# Single-residue changes in a minibinder against a HAD superfamily hydrolase

The target was a HAD superfamily hydrolase from Faecalicoccus, or possibly one domain of it.

Target sequence: MLTTILLDVDNTLLDFNACALASMKDAFAYFHLPFSKETVFPVFLEINSKLWTQIEDGVLTKEQHYQIRWKTILQALGIPFDGVTLEKKFVEGLHEYAIPVEGARELLEYLKSKYVICAASNAPYEQQIHRLQLSGFYQYMDAFYISEKIGHQKPSKHFFMHCLHEQGISNEQAIVIGDSLQADIQGGINANIQTIWFNPSHKTATNTCKPTYEVDQLKKIKKIL

Starting binder sequence: MSSAFKVPGMSDEQFREVLKILLGAAALLQGKNPSEEFDEVVAALEEAIDEGASPDELMDLLDELVDAAPDPSENFLNTIEAIQEVLADQ

Predicted complex (target, then binder):
């Protein structure tokens, strides 16, 4: 009998793109830079996505990324300002935003009456607790399983076995809900835990990483659980 | 103030990949583009960057891109000029 939800935070309950938008608006305002959501935000999304690919492919280092992300964006926008200075302010602000994914609060309210809800996140511990408090989502969680404090991260089987052990449950009593095939769905598979893939962008699952259920809106989870 | 776009330790290959990212952003800022000529020049630019074309060769292709842009936006033109300034500093 299902009793326990292992629930992802970033890009499942808290919207990274919305947080990034809010942080860049603040950083631009702080330095008195011209901000237009219709130009700055799409350019950020395009450049950030492509730079991240270069890091994943081993072409760029993470240190180079810190040095060039806002430098590249500002160059594309024709804004004469120091990229590292803006990057630092952007990152500081990004960690202070906790904007909900559409339907996240309604999902938590629904699940609270039926299940034990555990946050299951790859994150720095204090930062993620702070963001859960800012969003008002902290109060819905019965437990917090944050990779930095556990010493294991998703998709490692050890992360999920820690969660099951702390809850005193078997893998059949839990379900993972998350947006990441690589972290959440593969992690559930690694630990023989059922999974609900939150896939609002309609990405294609691989042959080896198949979720138990898939939804493109959080509200549709009510039909499963 | 002149902005050194290359960071310490960045290879020529790494710089070329960042340059292609800038070109993609410029095309995005032009927005909807029905011109076959514009798309052909974008492709020629990407190929020239991959082949390690000189800054002067890239500058010429960027001029062609501007000429091929139907009703070029202010943001597109500013971005192309910014890319040309980066190339001129090489």

All structures and outcomes described here were computed, and none was confirmed by experiment.

Trial 1. The change I21Q was made in the starting design, which served as the template, the best design so far. In helix 1 of the binder, I21 lay against the target's I47, K50 and L51. The variant was predicted to associate with the target far less readily than the template and was set aside. It could not be placed on the target with confidence. Isoleucine, leucine and the stem of a lysine offer a hydrocarbon surface, which probably suited the nonpolar I21 much better than an amide that needs hydrogen-bonding partners.

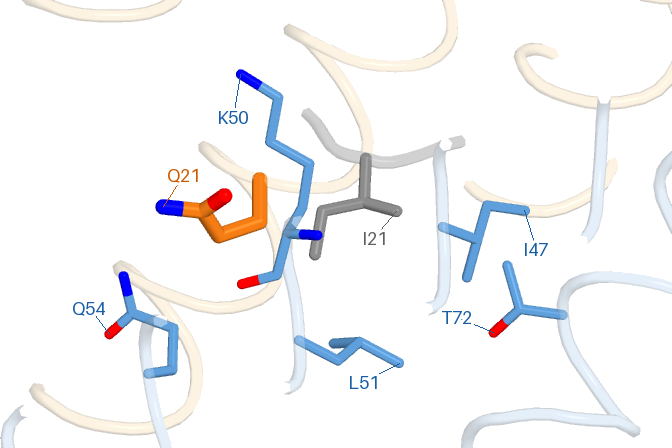
The change I21Q, with the old side chain in gray, the new one in orange and the target's I47, K50, L51, Q54 and T72 in blue. The close-ups each come from a single predicted structure, whose polar contacts are dashed; only those that persist from model to model count as bonds in the text.

Trial 2. V7I added a carbon to a side chain in the loop before the binder's helix 1, where valine touched the target's I68. With V7I, the binder ranked above the template in predicted binding, and the variant became the new template. I7 still met I68 and also reached the target's Q64 and Q67. The longer side chain probably covered more of this target helix while retaining valine's branched, nonpolar character.

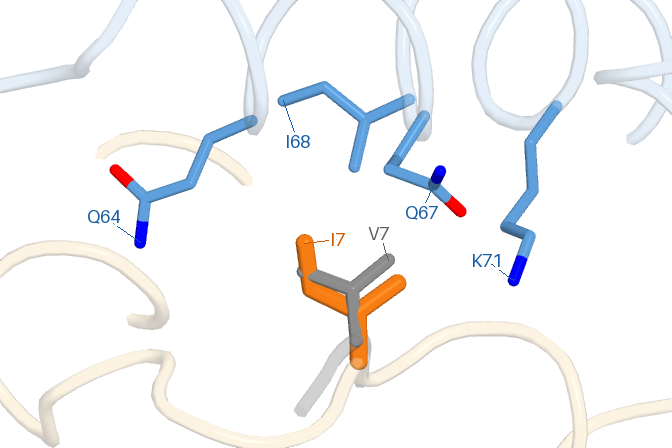
The change V7I, shown with the target's Q64, Q67, I68 and K71.

Trial 3. Q14Y put an aromatic ring into helix 1 of the binder. Q14 had formed hydrogen bonds to the target's Q64 and to the backbone of V59, while resting against the loop residues V59 and L60. When binding to the target was modelled, the variant bound far less strongly than the template, and Q14 was retained. No reliable bound arrangement emerged. A bulky, rigid tyrosine was probably unable to reproduce the hydrogen bonds of the slender glutamine, whose amide can both donate and accept them.

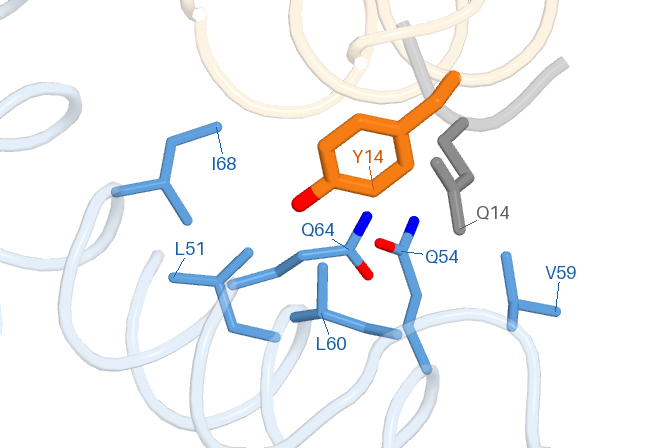
The change Q14Y, shown with the target's L51, Q54, V59, L60, Q64 and I68.

Trial 4. E17L exchanged an acidic residue for a nonpolar one in helix 1 of the binder, where E17 lay against the target's Q54. Owing to E17L, the modelled complex weakened, and the change was dropped. L17 touched the target's V59 and L60 as well as Q54, while the binder's I7 lost touch with Q64. The added contacts did not account for the decline. One possibility is that Q54 was better served by a polar neighbor capable of hydrogen bonding.

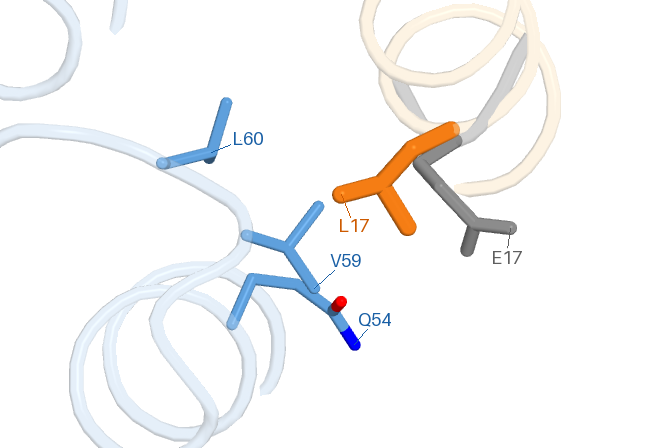
The change E17L, shown with the target's Q54, V59 and L60.

Trial 5. M10H altered the binder's loop just before helix 1, where M10 joined I7 in contacting the target's I68. The variant was predicted to associate far less readily than the template, so methionine stayed. Its position on the target was uncertain. A flexible, nonpolar methionine can mold itself around an isoleucine, and the stiff, polar ring of histidine was probably a poor substitute.

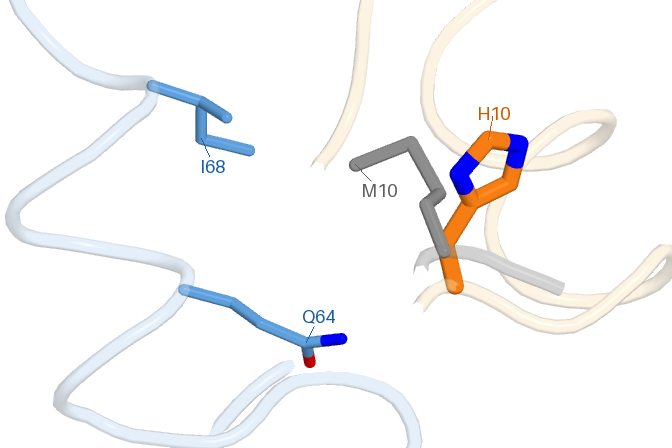
The change M10H, shown with the target's Q64 and I68.

Trial 6. G24S introduced a small side chain into helix 1 of the binder, where glycine only grazed the target's E46 and K50. With G24S, the binder was expected to outrank the template, and the change was carried forward alongside V7I. S24 formed a hydrogen bond to E46 and rested against K50. Serine appeared small enough to fit the gap, and its hydroxyl offered a donor to the glutamate's carboxylate. Replacing the flexible glycine may also have steadied the helix.

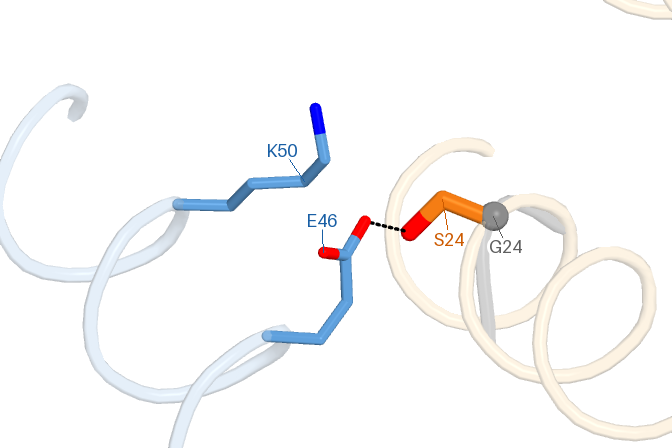
The change G24S, shown with the target's E46 and K50.

Trial 7. A25D placed a negative charge at the next position in the binder's helix 1, where the methyl group of A25 sat against the target's I47. Modelled binding was far weaker for this variant than for the template, and it was discarded. No dependable picture of the complex was obtained. Pressing a carboxylate against isoleucine would strip it of water without supplying a partner, and the nearby E46 of the target may have added repulsion.

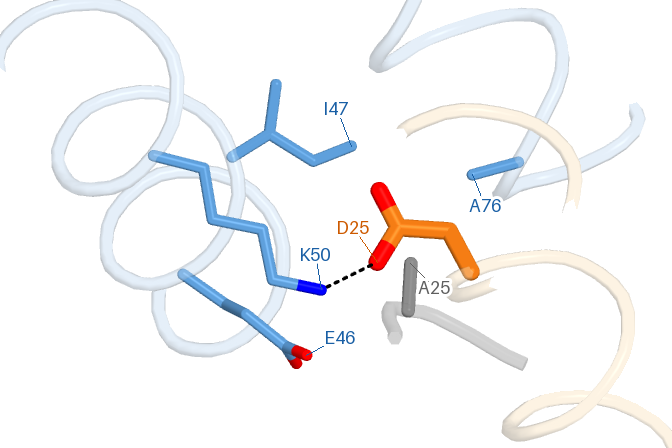
The change A25D, shown with the target's E46, I47, K50 and A76.

Trial 8. S24K gave the binder a long, positive side chain in place of the serine that hydrogen-bonded to the target's E46 and touched K50. Owing to S24K, the predicted complex weakened greatly, and serine was kept. The variant had no well-defined placement on the target. Although lysine could in principle pair with E46, it would also lie near the like charge of K50. Since both glycine and serine had been accommodated, a shortage of room was another plausible cause.

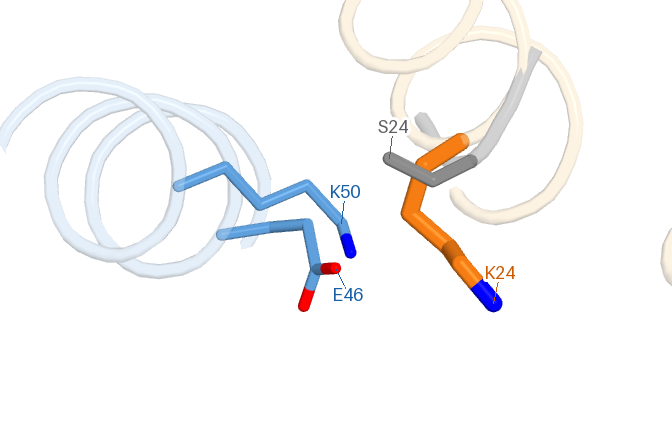
The change S24K, shown with the target's E46 and K50.

Trial 9. Q14D shortened and charged the binder's glutamine that contacted the target's V59 and L60 and hydrogen-bonded to Q64 and the V59 backbone. The variant was predicted to associate far less readily than the template and was not pursued. D14 made only glancing contact with V59, L60 and Q64. Elsewhere, the binder's I7 lost contact with the target's Q67, and its E17 lost a hydrogen bond that it had by then formed with Q54. Aspartate is short and, when charged, cannot donate a hydrogen bond. Together with Q14Y, this suggested that the site depended on both the reach and the amide of glutamine.

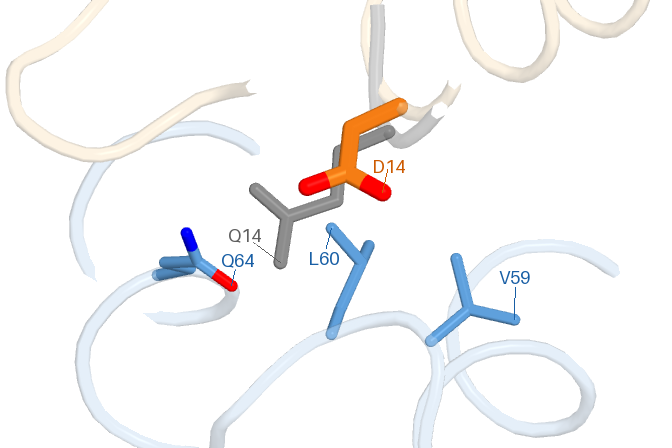
The change Q14D, shown with the target's V59, L60 and Q64.

Trial 10. L28Y enlarged a residue farther along the binder's helix 1, where leucine nestled against the target's P42, V43 and E46. With L28Y, the binder fell far below the template in predicted binding, and the template was unchanged. The way the variant sat on the target remained unresolved. The long, flat tyrosine with its polar tip may have fitted poorly on a surface that accommodated the more compact leucine.

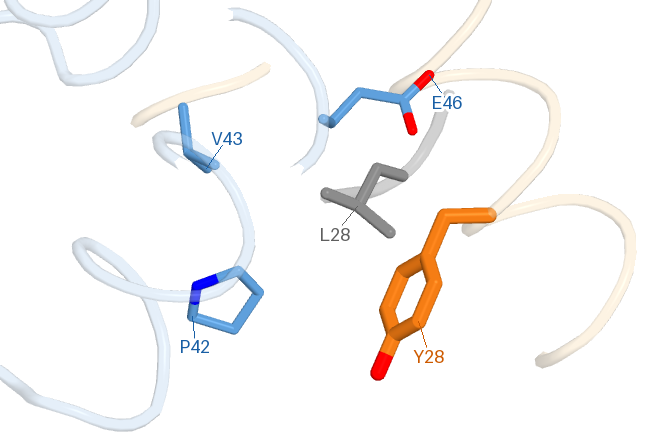
The L28Y variant laid onto the template's pose, shown with the target's P42, V43 and E46.

Trial 11. A82N added an amide to helix 4 of the binder. A82 touched the target's Q75 and hydrogen-bonded to it through the binder's own backbone. In the modelled complex, the variant bound more strongly than the template and replaced it. N82 kept the backbone hydrogen bond and formed new ones to the backbone of the target's Q75 and A76. These residues lie near the end of a target helix, where carbonyl groups often lack partners, so asparagine probably helped by satisfying groups that alanine's methyl could not.

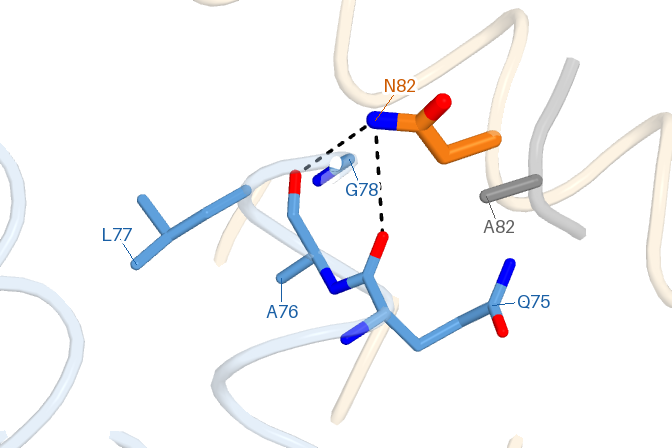
The change A82N, shown with the target's Q75, A76, L77 and G78.

Trial 12. L22R brought a large, charged side chain into helix 1 of the binder, where L22 lay against the target's T72, Q75 and A76. Owing to L22R, the computed complex became much weaker, and the change was rejected. R22 touched T72 and Q75 and hydrogen-bonded to Q75, but no longer met A76. The binder's N82 lost its backbone hydrogen bond to Q75 and its bond to the A76 backbone, and the binder's V86 lost contact with Q75. Arginine seemed to gain its own hydrogen bond at the expense of helix 4's hold on the same patch.

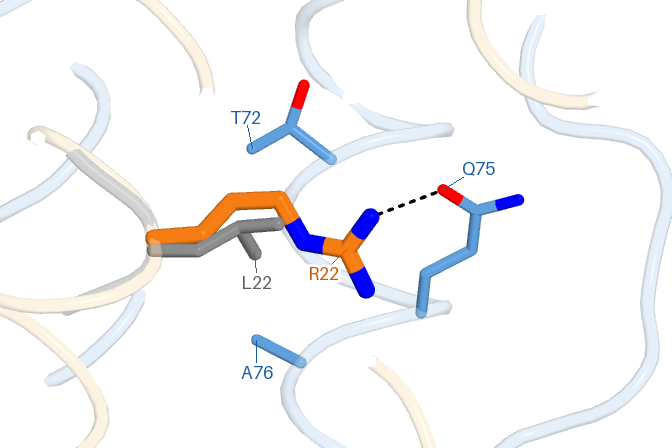
The change L22R, shown with the target's T72, Q75 and A76.

Trial 13. N75P put a proline into helix 4 of the binder, where N75 only brushed the target's loop residue T39. The variant was predicted to associate about as readily as the template, which was retained. P75 settled against T39. Proline often disrupts helices, but this position lay near the start of helix 4, where it is more easily tolerated. The new contact was probably too peripheral to matter much.

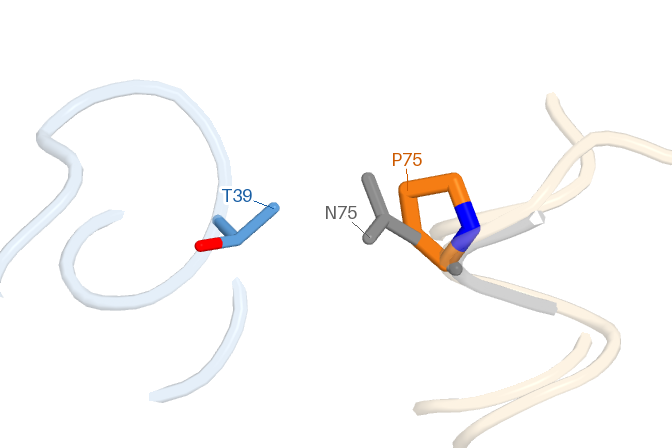
The binder's N75P change, shown with the target's T39.

Trial 14. L22M replaced the binder's branched leucine, which touched the target's T72, Q75 and A76, with an unbranched side chain of similar size. With L22M, the binder ranked alongside the template in expected binding, and leucine was left in place. M22 contacted T72 and Q75 but not A76. Because both methionine and arginine gave up A76, that loss alone could not explain the large penalty for L22R. The comparison pointed instead to arginine's charge or bulk and the disturbance of its neighbors.

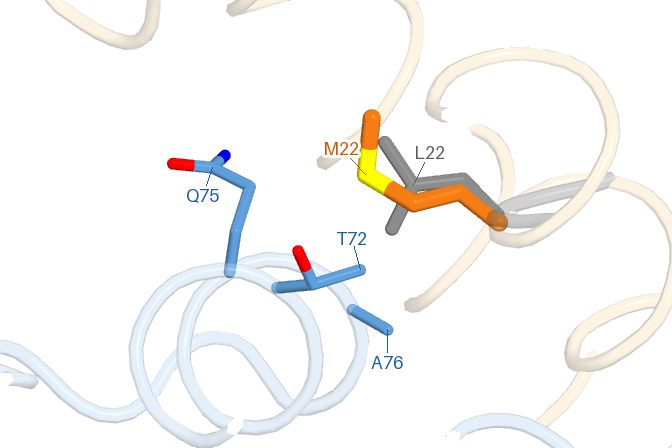
The change L22M, shown with the target's T72, Q75 and A76.

Trial 15. V86Y placed an aromatic residue late in the binder's helix 4, where valine rested on the target's Q75. The variant was computed to bind far less strongly than the template and was set aside. Y86 still touched Q75, but the binder shifted on the target. Hydrogen bonds were lost between the binder's A4 backbone and the target's K71, between E17 and the target's Q54, and between N82 and the target's Q75 backbone. Making room for the ring probably displaced the binder enough to disturb even distant contacts.

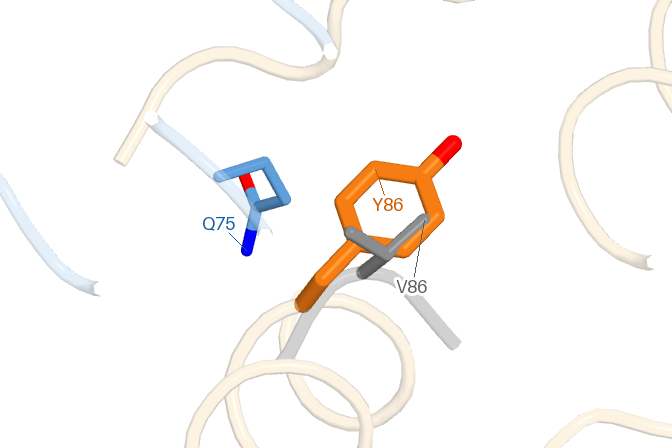
The change V86Y, shown with the target's Q75.

Trial 16. N78R lengthened a side chain in the binder's helix 4 that had no consistent contact with the target. With this change, the modelled complex stayed about as stable as before, and it was not adopted. R78 only skimmed the target's L77. The position probably faced mostly toward solvent, where a long, charged residue had little to gain or disrupt.

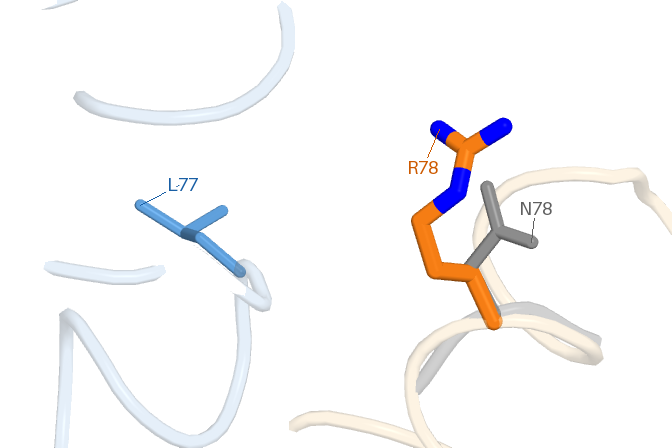
The change N78R, shown with the target's L77.

The best design overall was the template established in trial 11, carrying V7I, G24S and A82N. It was predicted to bind far better than the starting design, and its interface was modelled with confidence.

Final binder sequence: MSSAFKIPGMSDEQFREVLKILLSAAALLQGKNPSEEFDEVVAALEEAIDEGASPDELMDLLDELVDAAPDPSENFLNTIENIQEVLADQ

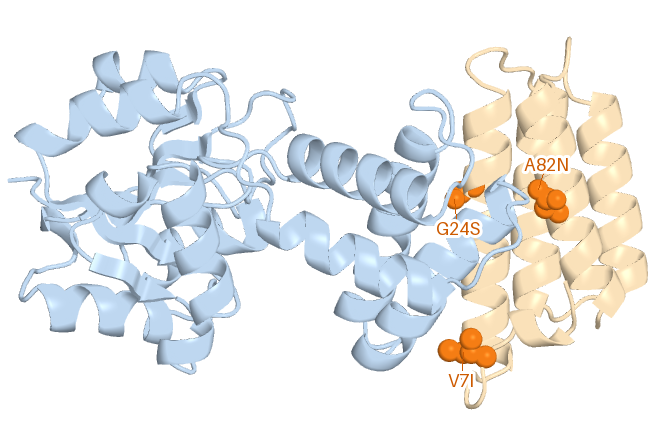
The whole final complex, with the target in pale blue, the binder in pale orange and the side chains that differ from the start as orange spheres.

Against this target, the predictions favored nonpolar side chains of modest size along the binder's helix 1: I21 against the target's I47, K50 and L51, a small A25 against I47, L28 against P42 and E46, and leucine or methionine at position 22 against T72 and Q75. In the preceding loop, they favored I7 and M10 around the target's I68. Further contacts came from the binder's A4 and F5 near the target's K71, L29 on V43 and T79 on A76, although these positions were never varied.

Polar side chains were favored where they could reach a hydrogen-bonding partner: Q14 with the target's Q64 and V59 backbone, E17 with Q54, a small S24 with E46, and N82 with the backbone of Q75 and A76. The binder's positions 75 and 78 were indifferent to the changes tried. The predictions argued against tyrosine at positions 14, 28 and 86, polar or charged replacements at 10, 21, 22 and 25, aspartate at 14, leucine at 17 and lysine at 24. Above all, they favored small additions that reached nearby target groups while leaving the surrounding interface in place.